The target is a dynein light chain from a flowering plant. Its site consists of β-strands that offer backbone hydrogen bonds, a hydrophobic patch among those strands, and a neighboring helix rich in basic side chains. The binder is a 64-residue miniprotein. All structures and outcomes here are computed, with nothing measured in a lab.

Target sequence: MPMHSSSSSSTLSRRQRPKSNDNGKSMSIEEEVKLAALAISLNVRLRSADMPFTMQEHALRYTRTLLLHPSPHRPNPTLLARFLKKEFDSVYGPAWHCVVGKSFGSFVTHSPGGFVYFSLESLSFLLFKTEVQLIKESVPTPAAR

Starting binder: EDVIIYVQLPNGKEIAIIIDKNGTIKIESDDDDDDVEFEFYYDDDGDLVAVYLANLGILFVFEN

The starting binder uses its first strand to pair with target C98 and V100, and its sixth strand to pair with target F107. Each step places mutations in the working design, meaning the best binder so far, and is judged against it.

The first step combines Y52L, L56Y and G57N, and as a result much of the predicted affinity is lost. Beforehand, binder Y52 rests on target V139, loop residue L56 grazes target H97, and G57 has no lasting contact. The variant cannot be placed reliably on the target, so there are no new contacts to reveal which mutation matters.

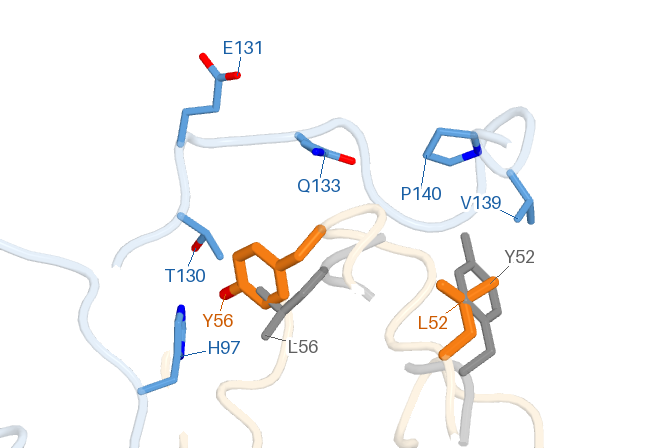
L56Y and Y52L overlaid on the earlier pose near target H97, T130 and V139, with old side chains gray, new ones orange and target residues blue. Here and below, any dashes link polar atoms that lie close in one sampled model; the discussion ignores those that don't recur across predictions.

In step two the change is E14S, Y52L and L56G, and the binder's modelled hold becomes far looser. Binder E14, on the second strand, lies against target K85 and forms a salt bridge with K86. Serine is short and uncharged, so losing that bridge may contribute, but the new pose is uncertain and the mutations cannot be separated.

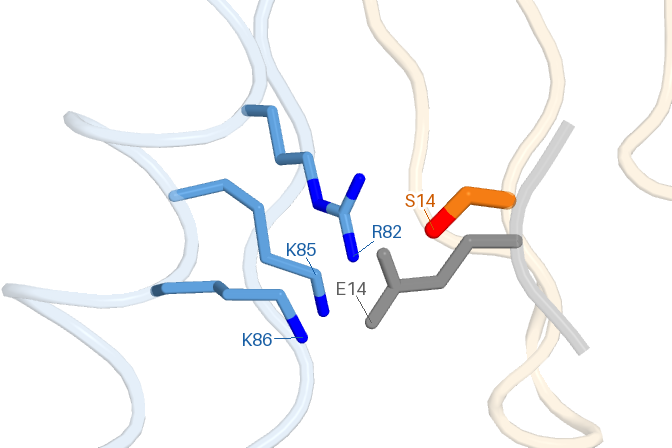
E14S overlaid on the earlier pose, beside target R82, K85 and K86.

A binder with D2Q and L59S is a much weaker predicted hit than the working design. Binder D2 only brushes target V100, G101 and K102, while L59 skims F107, V108 and T109. These light contacts explain little, and the variant has no dependable pose. One possibility is that a small polar serine makes the sixth strand less stable.

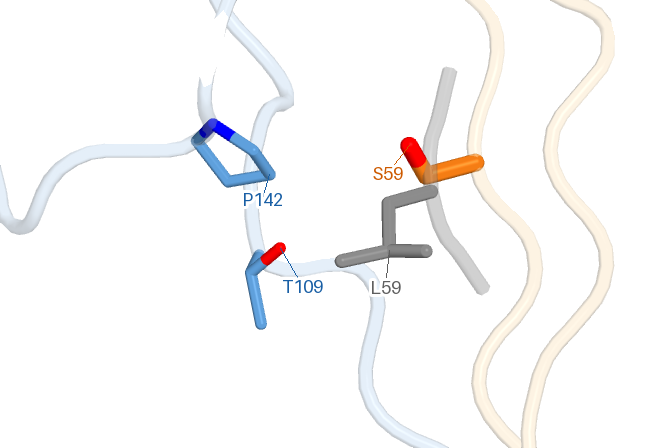
L59S overlaid on the earlier pose, with target T109 and P142.

Upon E1Y and Q8V, the complex is predicted to form far less readily. Binder E1 sits at the fringe of the site, but Q8 lies along target K85, hydrogen bonds to it, and also makes a backbone hydrogen bond with H97. Valine lacks both the reach and the amide of glutamine. That makes Q8V the likelier cause, though no trustworthy pose is available to check it.

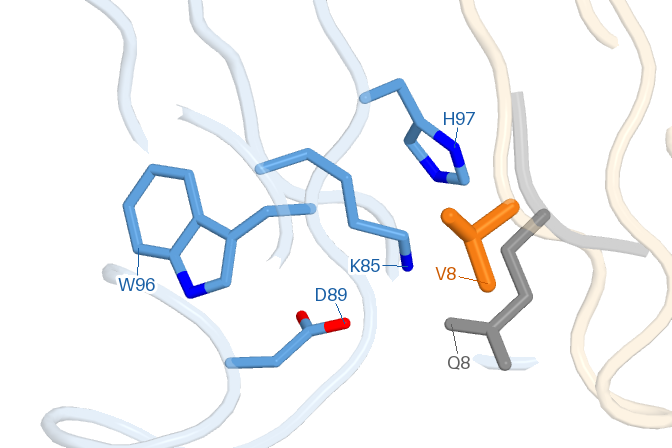
Q8V overlaid on the earlier pose, among target K85, D89, W96 and H97.

Step five pairs D2Y with Y6L, which reduces computed binding. Binder Y6 spreads its ring across A81, R82 and K85 of the target helix while its backbone pairs with C98. The variant's placement is unresolved. Leucine may cover that surface less well than a flat ring, although the new tyrosine at position 2 could also be responsible.

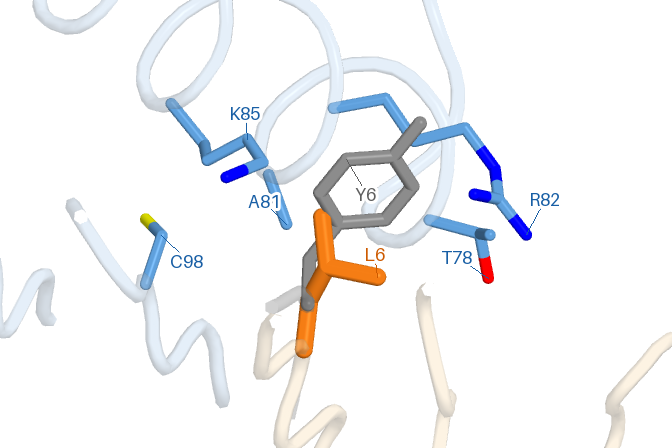
Y6L with target T78, A81, R82, K85 and C98.

With I4V, Y52L and G57E, predicted binding comes out about equal to that of the working design, and the mutations are not kept. Binder V4 does what isoleucine does, nestling against target P77 and T78 and pairing with the V100 backbone. L52 gives up the contact with target V139, and E57 just reaches target T109. The V139 contact therefore seems dispensable, unless a gain elsewhere hides its loss.

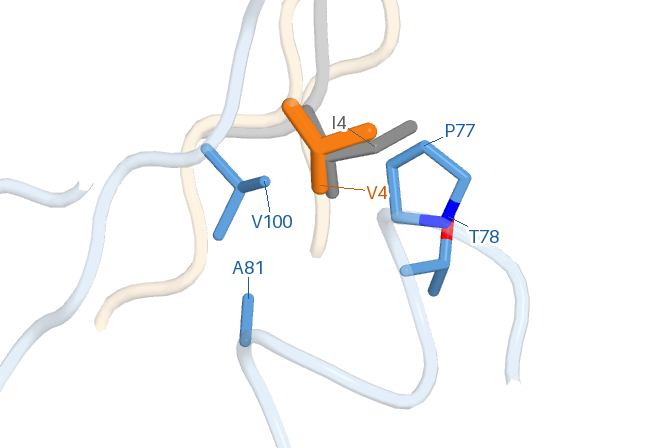
I4V near target P77, T78, A81 and V100, with the old binder overlaid on the new pose.

Step seven brings L56F and V61Y, and a large share of the expected affinity is lost. Binder L56 is only lightly in touch with target H97, whereas V61 pairs through its backbone with target F107. No convincing pose emerges for the variant. Valine suits a β-strand, and a bulky tyrosine might disturb the pairing, but L56F may matter too.

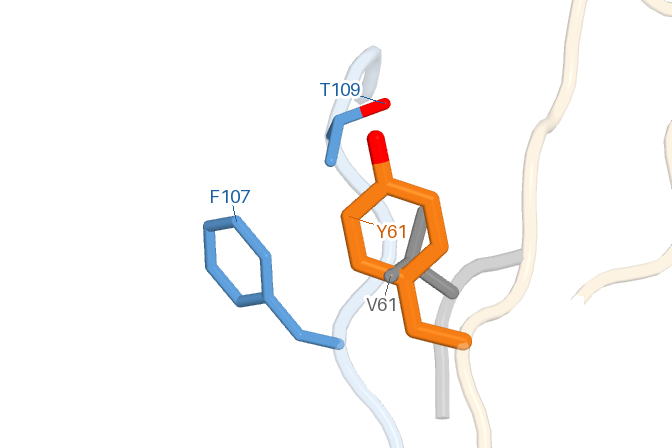
V61Y overlaid on the earlier pose, next to target F107 and T109.

The next change is L56F with F60Y, and the computed hold is far looser. Binder F60 sits in the hydrophobic patch formed by target V99, V108 and F128. Tyrosine adds a hydroxyl, which is costly to bury without a hydrogen-bond partner. This remains an inference, since the new pose is unreliable and L56F is shared with the previous step.

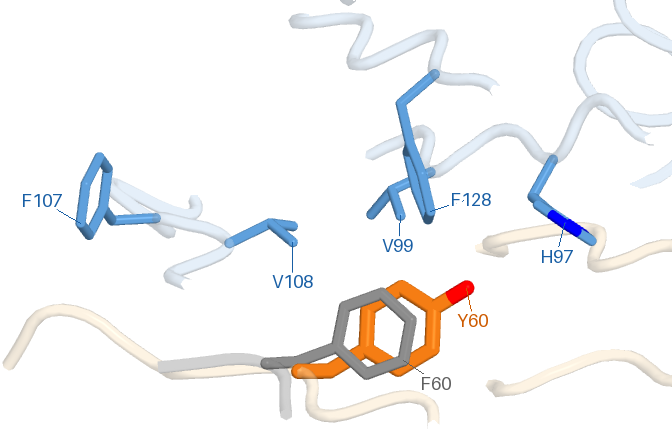
F60Y overlaid on the earlier pose, facing target V99, V108 and F128.

A binder carrying I4K, P10G and F60Y is predicted to be a far weaker hit, and it finds no clear position on the target. Lysine puts a charge where binder I4 meets target P77 and T78. Binder P10 has no steady contact, but glycine could make its loop floppier. A second loss involving F60Y adds to the suspicion about the hydroxyl without isolating it.

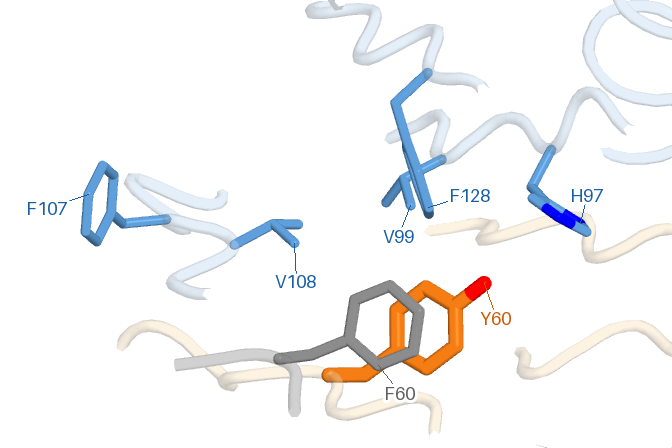
F60Y overlaid on the earlier pose, with target H97, V99, F107, V108 and F128.

Upon Y6F, E37D and Y52E, the modelled complex forms much less readily. Phenylalanine preserves the ring that lies on the target helix, and binder E37 is a loop residue with no stable target contact. Y52E is the most drastic in chemical terms, replacing an aromatic ring against target V139 with a carboxylate. It is a plausible cause, but the variant's geometry is too uncertain to say more. The starting binder is still the working design.

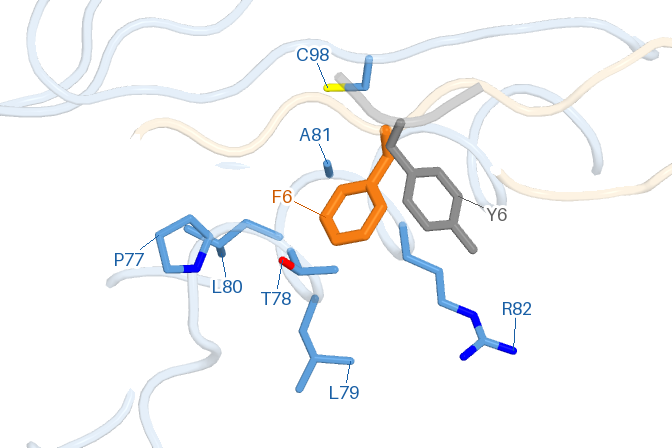
Y6F overlaid on the earlier pose, near target T78, A81, R82 and C98.

Step eleven pairs I4V with D34P, which greatly improves predicted binding, and both mutations enter the working design. The contacts do not explain the gain. Binder V4 keeps the same partners, target P77, T78 and V100, and position 34 has no steady contact before or after. Proline may stiffen its loop, or valine may fit better in a way that the accompanying mutations mask in step six.

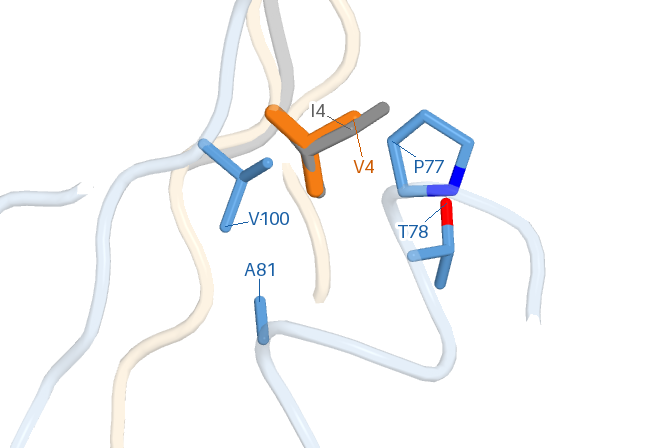
I4V beside target P77, T78, A81 and V100, with the old binder overlaid on the new pose.

With E1G and F60I, computed binding comes out stronger, and both are carried forward. Binder position 1 grazes target K102 either way. F60 lies against target V99 and F128, whereas I60 keeps V99 and meets F104 and S106. The pose shifts as well: binder I58 gains target V108, and L59 now rests on target F107 and pairs with its backbone. A smaller, β-branched hydrophobic residue probably lets the sixth strand settle more closely, though E1G is not tested separately.

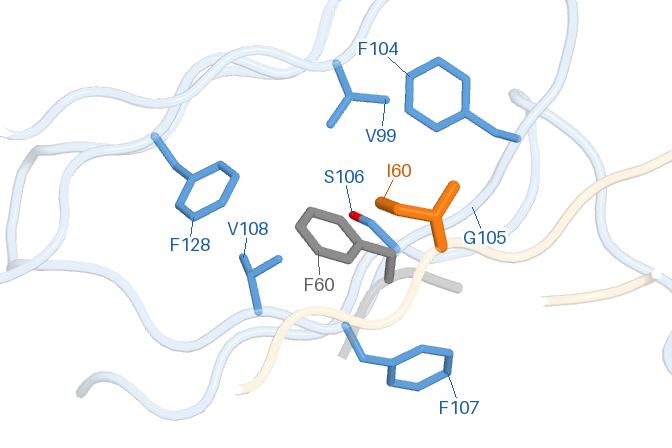
F60I among target V99, F104, S106, F107, V108 and F128.

As a result of A16G, V49I and E63R, predicted affinity falls, so the working design stays as it is. Binder position 16 loses a faint contact with target T78, and position 49 engages the target in neither form. E63 merely brushes target S103, but R63 comes close to target R47, where repulsion between the positive charges is likely. Binder I60 also loses target S106. A new salt bridge from binder E14 to target K85 apparently does not compensate.

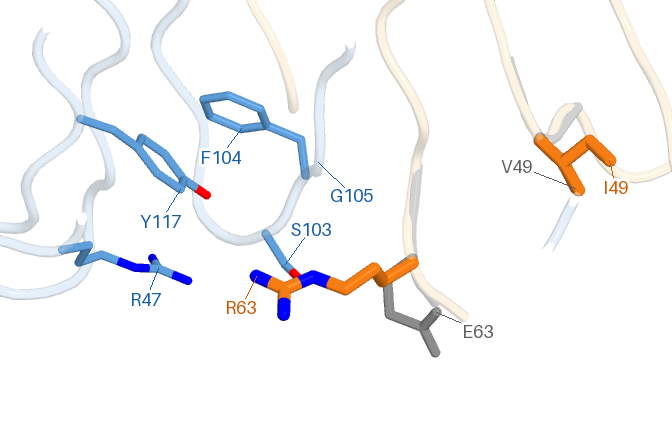
E63R and V49I with target R47, S103, F104 and Y117, the old binder overlaid on the new pose.

In step fourteen the change is V3I and Q8E, and the expected hold is looser, so neither is kept. Binder I3 makes firmer contact with target F104 than valine does. E8 turns the hydrogen bond with target K85 into a salt bridge and retains its contacts with A95 and H97, but its charge now lies near target D89. Binder I60 again loses target S106. Neutral glutamine may suit this spot because it can engage the lysine without repelling the aspartate.

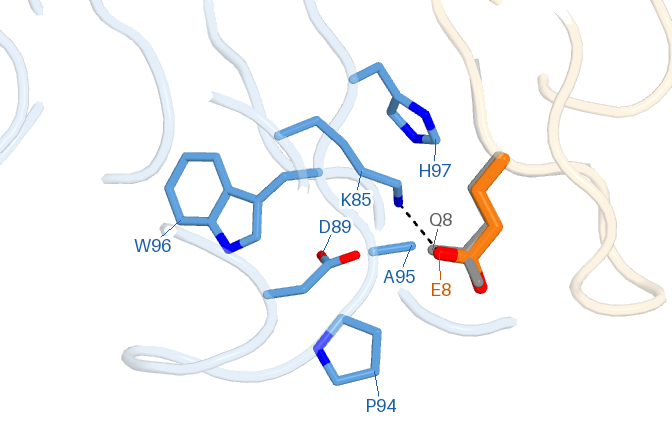
Q8E with target K85, D89, A95 and H97.

A binder with G57I, V61N and E63N is a far weaker computed hit and is set aside. Binder I57, like glycine, only skims target F107, V108 and T109, while N63 picks up target F104. In the working design, V61 pairs with target G105 and leans on G105 and F107. N61 keeps the pairing and adds a hydrogen bond to the G105 backbone, but lets go of F107, and binder I58 loses target V108. The lost hydrophobic contacts may outweigh the added polar one.

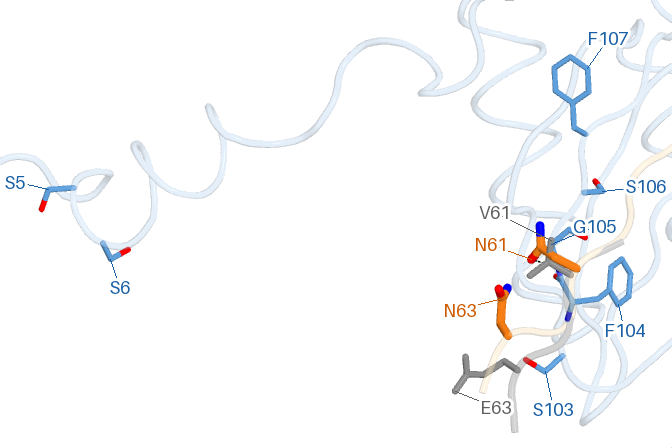
V61N and E63N along target S103, F104, G105, S106 and F107.

With Y6F, V7I and G57N, predicted binding comes out stronger, and all three join the working design. Binder F6 gives up tyrosine's hydrogen bond to target R82 but still covers A81, R82 and K85 and pairs with C98. I7 rests on target H97 as valine does. N57 gains a hydrogen bond to target T109, and binder E14 is no longer close to the like charge of target D89. Either change could help, and no single mutation can be credited. Notice that Y6F and G57N each appear earlier in a large loss, so a failed combination does not rule out its members.

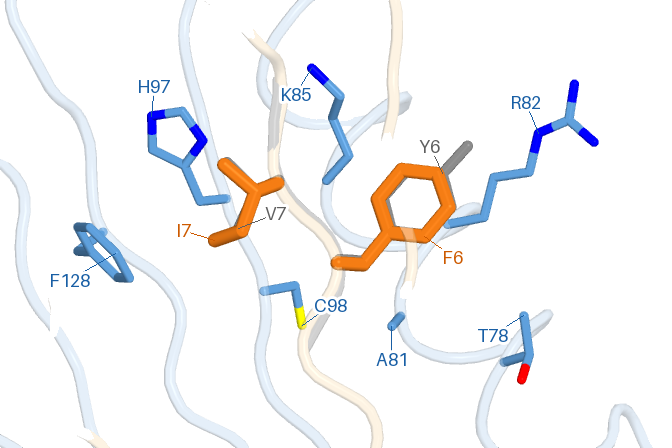
Y6F and V7I with target A81, R82, K85, H97 and C98.

This design is the best overall, with a confidently modelled interface and far better predicted binding than the start. It carries E1G, I4V, Y6F, V7I, D34P, G57N and F60I.

Final binder: GDVVIFIQLPNGKEIAIIIDKNGTIKIESDDDDPDVEFEFYYDDDGDLVAVYLANLNILIVFEN

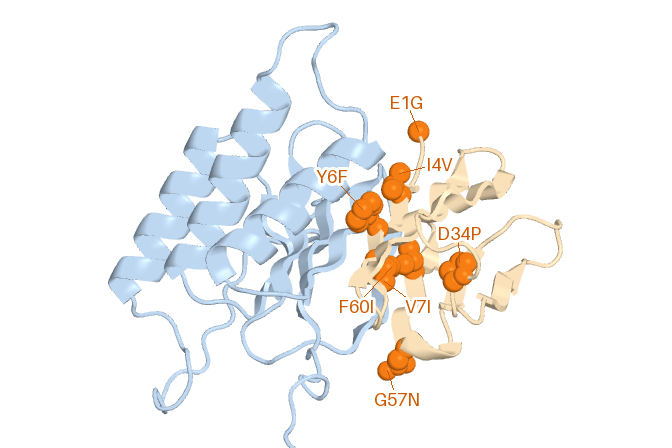
The whole final complex, with the target pale blue, the binder pale orange and side chains that differ from the start as orange spheres.

For this target, the predictions favor a binder that pairs backbone to backbone along two strands: binder positions 4 and 6 with target V100 and C98, and positions 59 and 61 with target F107 and G105. On the first strand, they favor a compact hydrophobic residue at 4 against target P77 and T78, branched hydrophobic residues at 5 and 7 against V99 and H97, and an aromatic ring at 6 across the helix. A neutral amide at 8 engages target K85, and an acid at 14, on the second strand, meets K86.

On the sixth strand, the favored pattern begins with asparagine at 57, hydrogen bonded to target T109. Aliphatic side chains follow from 58 to 61, with 58 on target V108 and F128, 59 on F107, and 60 on V99, F104 and S106. Just beyond, glutamate at 63 hydrogen bonds to target S103. Proline at binder position 34 accompanies a large predicted gain, although its role is unexplained.

The predictions disfavor designs with a positive charge at binder position 4 or 63, valine or an acid at 8, serine at 59, tyrosine at 60, tyrosine or asparagine at 61, or an aromatic residue or glycine in place of L56. Each of these is seen only alongside other mutations, so each is a caution to test on its own.